# Reading substitutions in a minibinder against Flavodoxin-1

The target is Flavodoxin-1 from Bacillaceae.

Target sequence: MKAAIIYTSITGNTEVLAEQIYEVMVAEDISVDLITVDEFDYNTLADYDFLAVGTYTWDNGEIPLEMEELFTAFETQDVKHIMTGVFGTGDSFYPYYCGAVDLFRDMLYVQTDLAVTLKVELMPQQEDLSRAKQFSRRLVRPLVTV

Starting binder sequence: GKSAAERFAERLLARLDREFEKRVRRLNRRRARRGEPPLDEEEEAEALEELLKRARHENRPAVEFLFAYLAQQ

The predicted pose of the binder on its target:
Amino acid sequence: MKAAIIYTSITGNTEVLAEQIYEVMVAEDISVDLITVDEFDYNTLADYDFLAVGTYTWDNGEIPLEMEELFTAFETQDVKHIMTGVFGTGDSFYPYYCGAVDLFRDMLYVQTDLAVTLKVELMPQQEDLSRAKQFSRRLVRPLVTV
Amino acid sequence: GKSAAERFAERLLARLDREFEKRVRRLNRRRARRGEPPLDEEEEAEALEELLKRARHENRPAVEFLFAYLAQQ
Repeated sequence: MKAAIIYTSITGNTEVLAEQIYEVMVAEDISVDLITVDEFDYNTLADYDFLAVGTYTWDNGEIPLEMEELFTAFETQDVKHIMTGVFGTGDSFYPYYCGAVDLFRDMLYVQTDLAVTLKVELMPQQEDLSRAKQFSRRLVRPLVTV
Repeated sequence: GKSAAERFAERLLARLDREFEKRVRRLNRRRARRGEPPLDEEEEAEALEELLKRARHENRPAVEFLFAYLAQQ
């Protein structure tokens, strides 16, 4: 079993959410890599059983430029076996709240076994921890059979 | 000592500086693979501008606070 959380964050909002999910998974004894998209080796993508993708939203609801290669890798590699989740932060000030999460969700629904999404406005709060727990449990439900 | 606002602003500025350095390194690595020279001063300024636009989309209140705080120093 191999799992990763792959994310990007400029101000840290998305990173806090990624770290919350990571800590929940570790507390459940799930071995998981926490990797920024800049550090991720795309040659290893198809080796994973579980992947969570974390993104902020850019411009008119678009994915960040640094996430485009990962998006393409999912579209072009043999990834149908991977259980996936998508999470992100956004700002309802902009018209396409968490639009990048929606774009990744729609693509991963087609290309993988999409299990869960999570959208958080701005900096994650204490109440979001329970949502991070739900996200983790839905993503890895096949591993937690008892 | 430093106020909570000063600490927040300093941490955000330090983070943005690290993210900018990472962005420049990534762009220069891509250029090197293509046999191109590294970013010049104007191109680094454009990369910073691009980073700040993305930072605003991730956390507009924090970025606006930082720049208002810096303007008053």

Every structure and outcome described here is a computed prediction, not a laboratory measurement.

## Trial 1: R15Q

How would R15Q change the interaction with the target, compared with the baseline (the best design so far, here the starting one)?

Result: It is predicted to weaken it.

Binder R15, in helix 1, packs against the target's I10–G12 loop, hydrogen bonds to the I10 backbone and forms a salt bridge with target E15. The variant has no reliable placement, plausibly because glutamine lacks arginine's charge and reach.

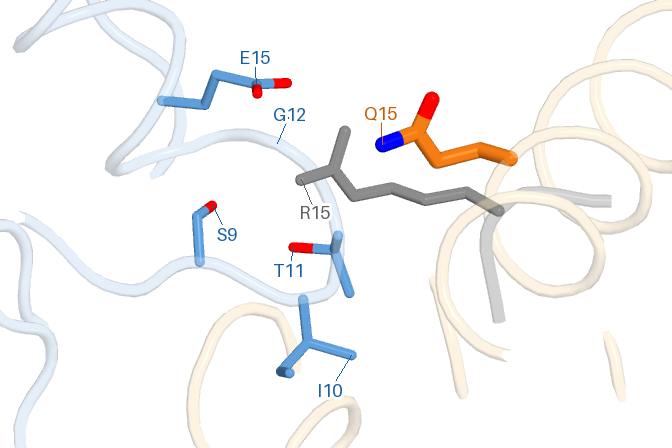
R15Q beside target S9–G12 and E15, with the old side chain gray, the new one orange and target residues blue. Throughout, dashed lines are the polar contacts of just the one model drawn; the text goes by what most predictions agree on, which may be fewer bonds.

## Trial 2: E58Q

Is E58Q positive, negative or null for affinity?

Result: Strongly negative, by prediction.

Binder E58, in helix 2, hydrogen bonds to the target's S9, T11 and T14 side chains and I10, T11 and T14 backbone. In flavodoxins, this loop normally cradles the flavin cofactor's phosphate. Such a cluster of hydrogen bond donors probably prefers a charged carboxylate to a neutral amide, and the glutamine variant cannot be placed with confidence.

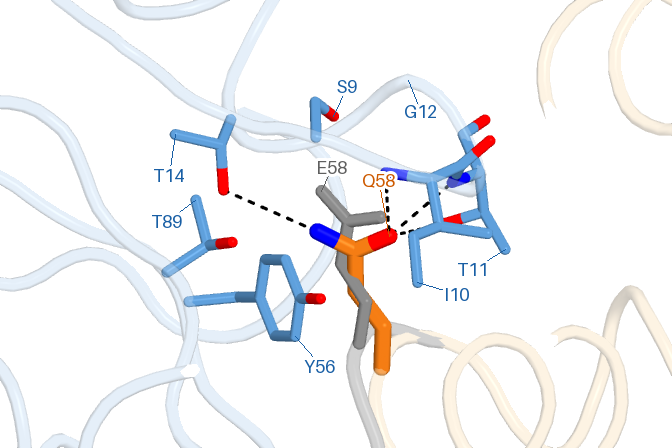
E58Q with target S9–G12, T14, Y56 and T89.

## Trial 3: R30Y + R54Y + R56K

Does R30Y + R54Y + R56K reduce the binder's hold on the target?

Result: No, the modelled hold becomes firmer, and this variant becomes the baseline.

In binder helix 1, Y30 rests against target E69, which arginine only grazed. In helix 2, Y54 keeps arginine's packing on target Y56 and W58, reaches P64 and hydrogen bonds to the L65 backbone. Binder position 56 still just brushes target Y94. The broad tyrosine rings may cover the surface better, but no single substitution can take the credit.

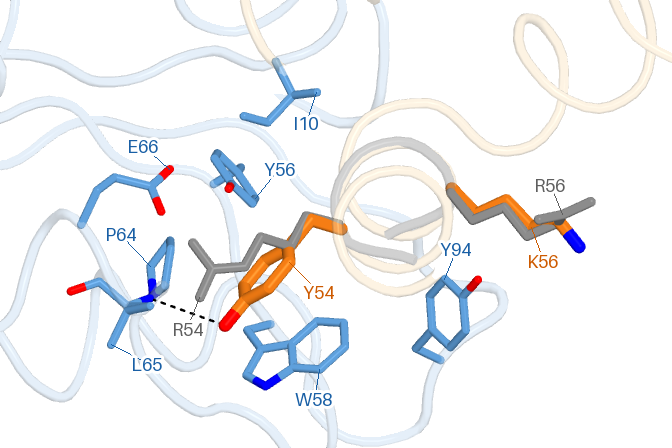
R54Y and R56K with target Y56, W58, P64, L65 and Y94.

## Trial 4: E58Q

Is E58Q good or bad for binding on this new baseline?

Result: Very bad, the prediction says.

Binder E58 has the same hydrogen bonds to target S9, T11 and T14 as before, and glutamine again leaves the complex unsettled. The gains elsewhere apparently cannot replace the carboxylate.

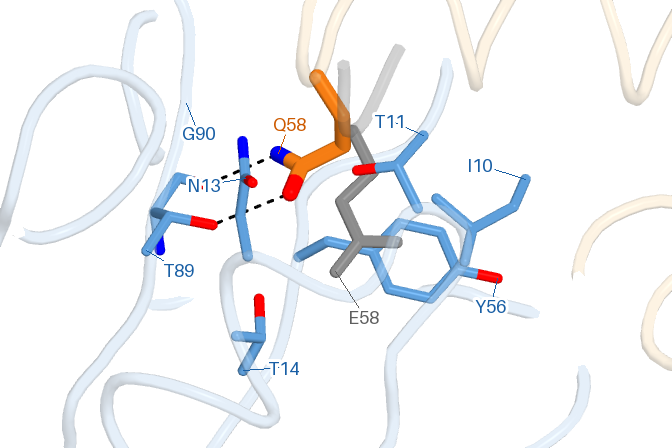
E58Q with target I10, T11, N13, T14 and Y56.

## Trial 5: R15Q + R33E + A55I

Is there any binding penalty from R15Q + R33E + A55I?

Result: Yes, a large predicted penalty.

No dependable arrangement emerges. Binder helix 1 gives up the charges pairing R15 with target E15 and R33 with target E69, where E33 could instead repel. In helix 2, isoleucine may crowd target I10, which alanine fits against. Only R15Q is already known to score poorly alone.

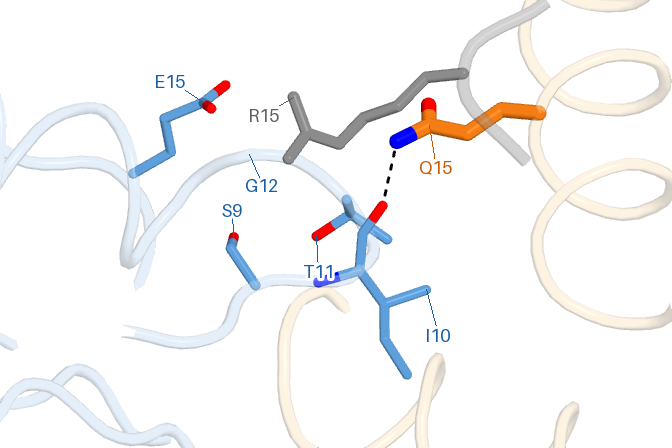
R15Q with target S9–G12 and E15.

## Trial 6: Y30F + E50L + E58P

Is there any binding benefit from Y30F + E50L + E58P?

Result: None. It is a major predicted liability.

The binder shifts to a different pose. Its F30 touches target L65 and E68 as well as E69, L50 leaves the edge of target W58 for E75, and P58 lies against target Y109. Proline cannot reproduce glutamate's hydrogen bonds and tends to disrupt helices, making it the likeliest cause.

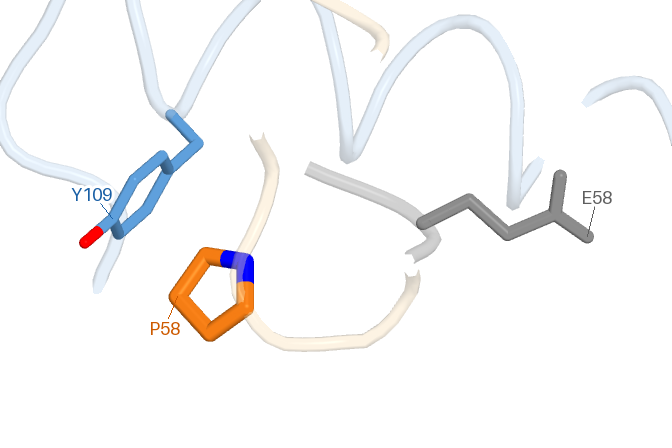
E58P near target Y109, with the old binder laid onto the new pose.

## Trial 7: R33K + E58L

How would R33K + E58L change the interaction?

Result: It is expected to weaken it greatly.

The binder finds no convincing position. Its K33 retains the charge that pairs with target E69, whereas L58 offers only hydrocarbon to the target's polar S9–T14 pocket. Leucine is therefore the stronger suspect.

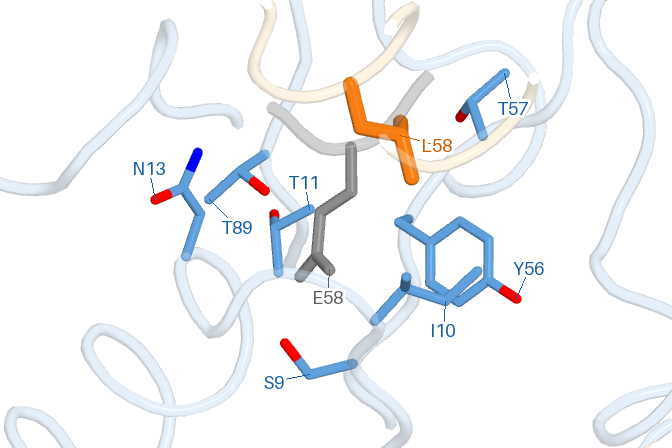
E58L with target S9, I10, T11, N13 and Y56.

## Trial 8: H57R + E58L

Would you rate H57R + E58L positive, negative or null for affinity?

Result: Strongly negative in the model.

Binder H57, in helix 2, packs against target W58, D59 and Y94. Arginine might suit the acidic D59, but the variant has no trustworthy placement, and the loss of the binder's E58 probably masks whatever arginine does.

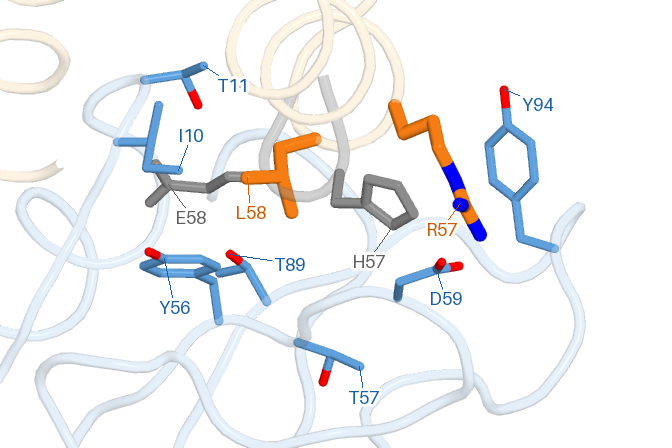
H57R and E58L with target I10, T11, Y56, D59 and Y94.

## Trial 9: N59G

Does N59G loosen the binder's grip?

Result: No, the predicted grip tightens, and N59G joins the baseline.

Binder N59, in the loop between helices 2 and 3, packs on target T11 and N13 and hydrogen bonds to N13. Glycine hardly meets either, and binder A55 also loses its packing on target I10. However, binder R26 and Y54 now pack on target L65, and the binder's K56 backbone hydrogen bonds to target Y94. Glycine's backbone freedom may let the helices settle more favorably.

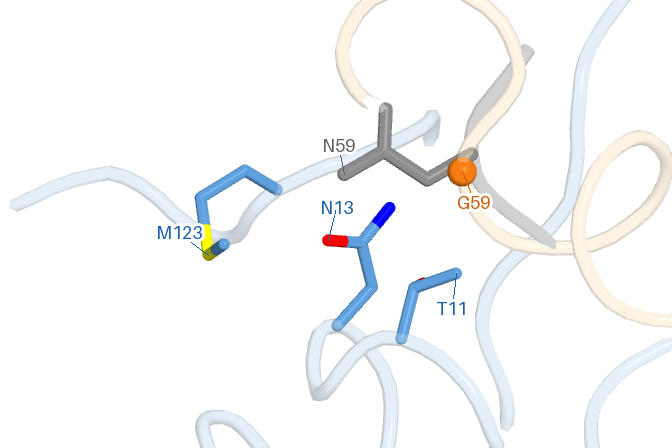
N59G with target T11, N13 and M123.

## Trial 10: R26H + L51Q + R60Q

Is R26H + L51Q + R60Q good or bad for binding?

Result: It is computed to be very bad.

In the baseline, binder R26 (helix 1) pairs with target D38, L51 (helix 2) covers target I10, and R60 (helix 3) pairs with target D91 beside F93 and Y94. The variant trades these charges and the hydrophobic side chain for largely neutral, polar groups, and its placement becomes uncertain. Their separate costs are unknown.

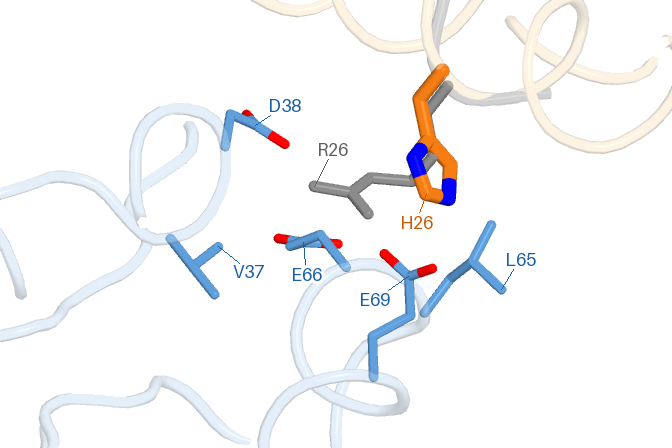
R26H with target D38, L65, E66 and E69, the variant laid onto the earlier design's pose.

## Trial 11: K53R + Y54N

Does K53R + Y54N carry a binding penalty?

Result: None; it brings a predicted bonus, and both substitutions enter the baseline.

In binder helix 2, position 53 trades packing on target W58 for a salt bridge with D59. Binder N54 keeps W58 and hydrogen bonds to the target's D59 backbone, giving up tyrosine's contacts with Y56, P64 and L65. Binder R23 and E50 now pack on target W58, and binder L27 on target L65, though hydrogen bonds from binder K56 and H57 disappear. Together, the substitutions may fit the target's W58–D59 loop more closely.

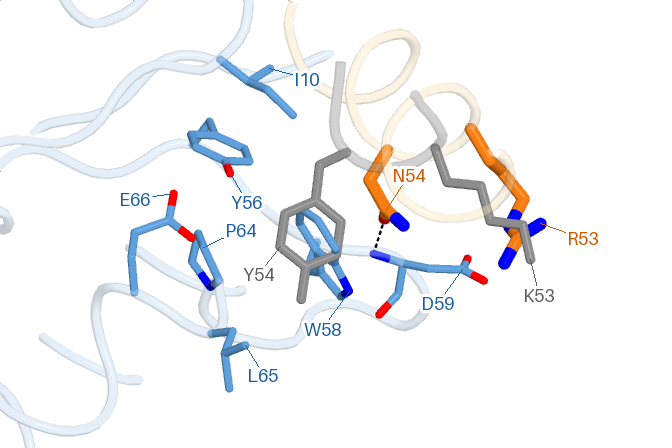
K53R and Y54N with target Y56, W58, D59, P64 and L65.

## Trial 12: L12I + E58Q

Does L12I + E58Q offer any binding benefit?

Result: None. The model finds a severe liability.

In binder helix 1, I12 only skims target T11, on which leucine packed. Binder Q58 stays near the pocket and hydrogen bonds to target T89, but loses glutamate's bonds to S9, T11 and T14. Binder R15 also releases the target's S9 backbone. Given the earlier E58Q trials, the lost glutamate network is probably the main cost.

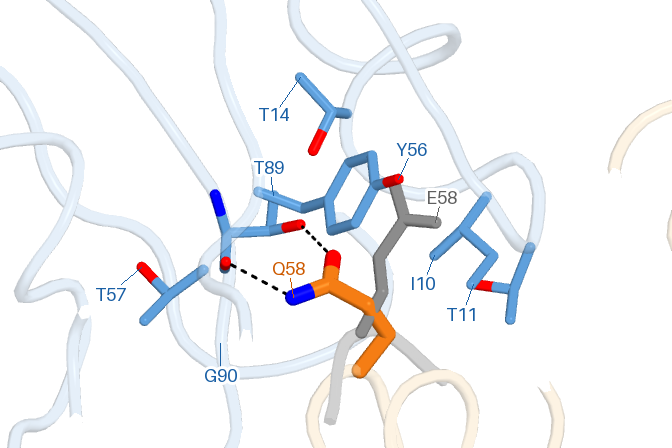
E58Q with target I10, T11, T14, Y56 and T89.

## Trial 13: Y30R

What would Y30R do to the interaction?

Result: It is predicted to weaken it sharply.

Binder Y30 packs on target L65 and E69, and with arginine the complex is no longer confidently placed. The ring may matter more here than another charge near E69. Yet the starting design adopts a pose with R30, so the contacts do not fully explain the size of the drop.

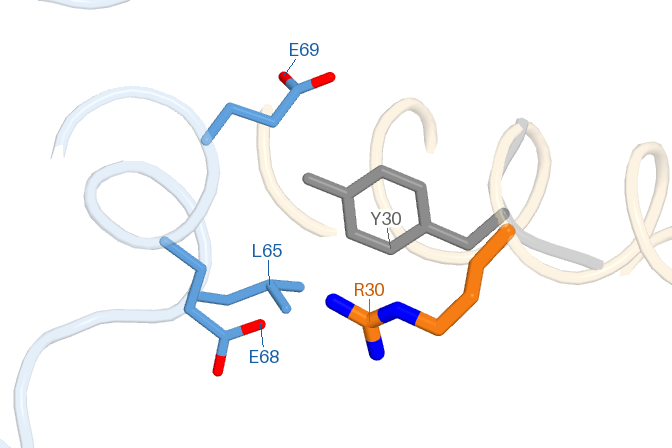
Y30R with target L65, E68 and E69, the variant laid onto the earlier design's pose.

## Trial 14: R26N + L51F + E58Q

Is R26N + L51F + E58Q positive, negative or null for affinity?

Result: Strongly negative, as computed.

No credible arrangement appears. Binder R26 now bridges target D38 and E69, which neutral asparagine cannot do, and phenylalanine at binder position 51 may crowd target I10. E58Q is so damaging alone that little can be learned about either.

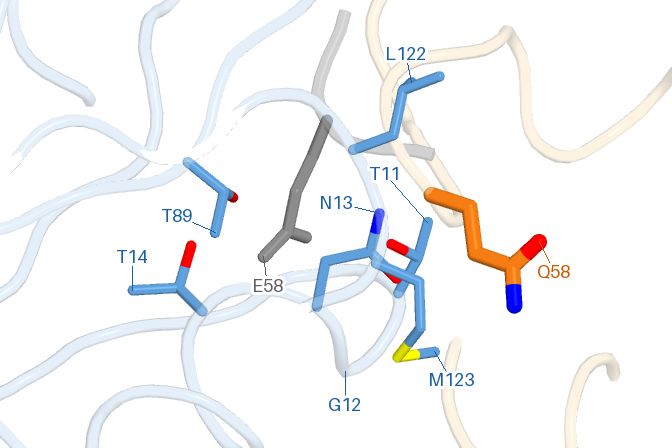
E58Q with target T11–T14 and T89, the variant laid onto the earlier design's pose.

## Trial 15: E19D

Does E19D reduce how well the binder holds on?

Result: Yes, the modelled hold is greatly reduced.

Binder E19, in helix 1, packs on target I10 despite lying near the like-charged target D38. The shorter aspartate scarcely reaches I10, and a new hydrogen bond from binder H57 to target D59 does not compensate. Lost packing and aspartate's poorer fit in helices may both contribute.

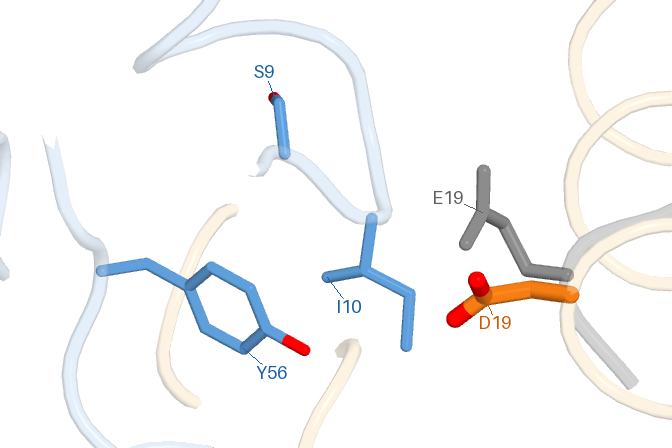
E19D with target S9, I10 and Y56.

## Trial 16: L16V + K56L + H57K

Is L16V + K56L + H57K good or bad for binding?

Result: Neither, by prediction, so the baseline stays.

Binder positions 16 (helix 1) and 56 (helix 2) remain peripheral, the former near target I10 and the latter near target D91 and Y94. Binder K57 keeps histidine's packing on target Y94 and forms a salt bridge with D59, while binder E58 loses a hydrogen bond to the target's N13 backbone. These positions may be tolerant, or their effects may cancel.

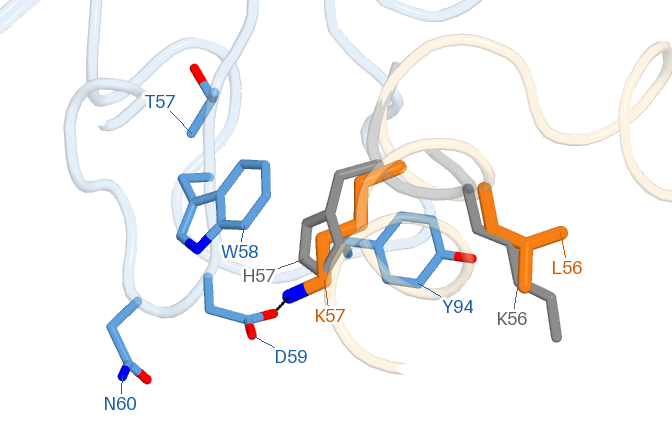
H57K and K56L with target W58, D59 and Y94.

## Trial 17: R15L + L51M + R53K

Is there any binding penalty from R15L + L51M + R53K?

Result: Yes, a heavy one is predicted.

Binder L15 touches target T11 but loses arginine's salt bridge to E15, hydrogen bond to the S9 backbone and packing on I10. Binder M51 also slips back from target I10, while K53 preserves the salt bridge to target D59. Position 15 is a likely contributor, in keeping with R15Q, though its share is not isolated.

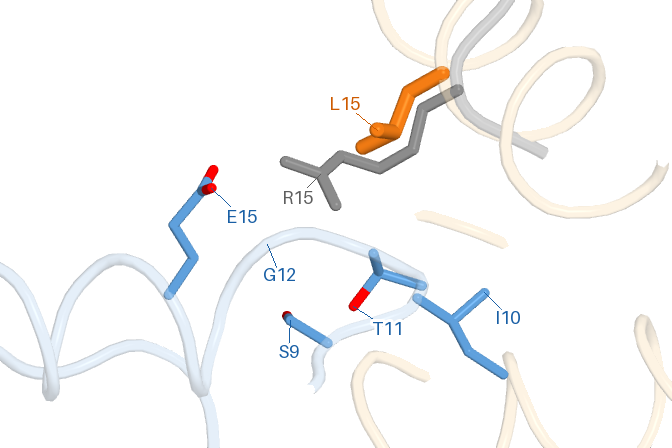
R15L with target S9–G12 and E15.

## The best design

The best design comes from trial 11. It carries R30Y + K53R + R54N + R56K + N59G and is predicted to bind far better than the start, with a confidently modelled interface.

Final binder sequence: GKSAAERFAERLLARLDREFEKRVRRLNRYRARRGEPPLDEEEEAEALEELLRNAKHEGRPAVEFLFAYLAQQ

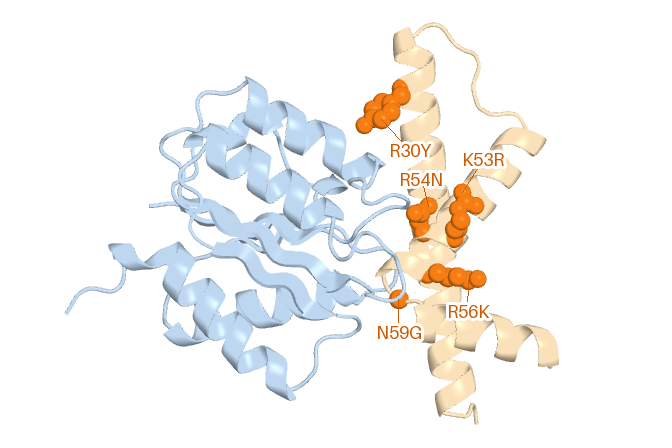
The whole final complex, with the target pale blue, the binder pale orange and side chains that differ from the start as orange spheres.

## What this target wants

Above all, the predictions favor glutamate at binder position 58, accepting hydrogen bonds from the target's S9–T14 pocket. Every variant replacing it fares far worse. Beside it, they favor binder R15 reaching target E15, and full-length E19 against target I10, which binder L51 and A55 also cover.

The favored design meets the target's acids with positive side chains: binder K22 and R26 at D38, binder R26, R29 and R33 at E69, binder R53 at D59 and binder R60 at D91. These pairings are not tested singly. The predictions also favor tyrosine at binder position 30 over target L65 and E69, asparagine at 54 together with R53, and glycine in the binder's loop at 59.

They argue against removing the binder's charge at 58 or 15, shortening its E19, or returning arginine to position 30.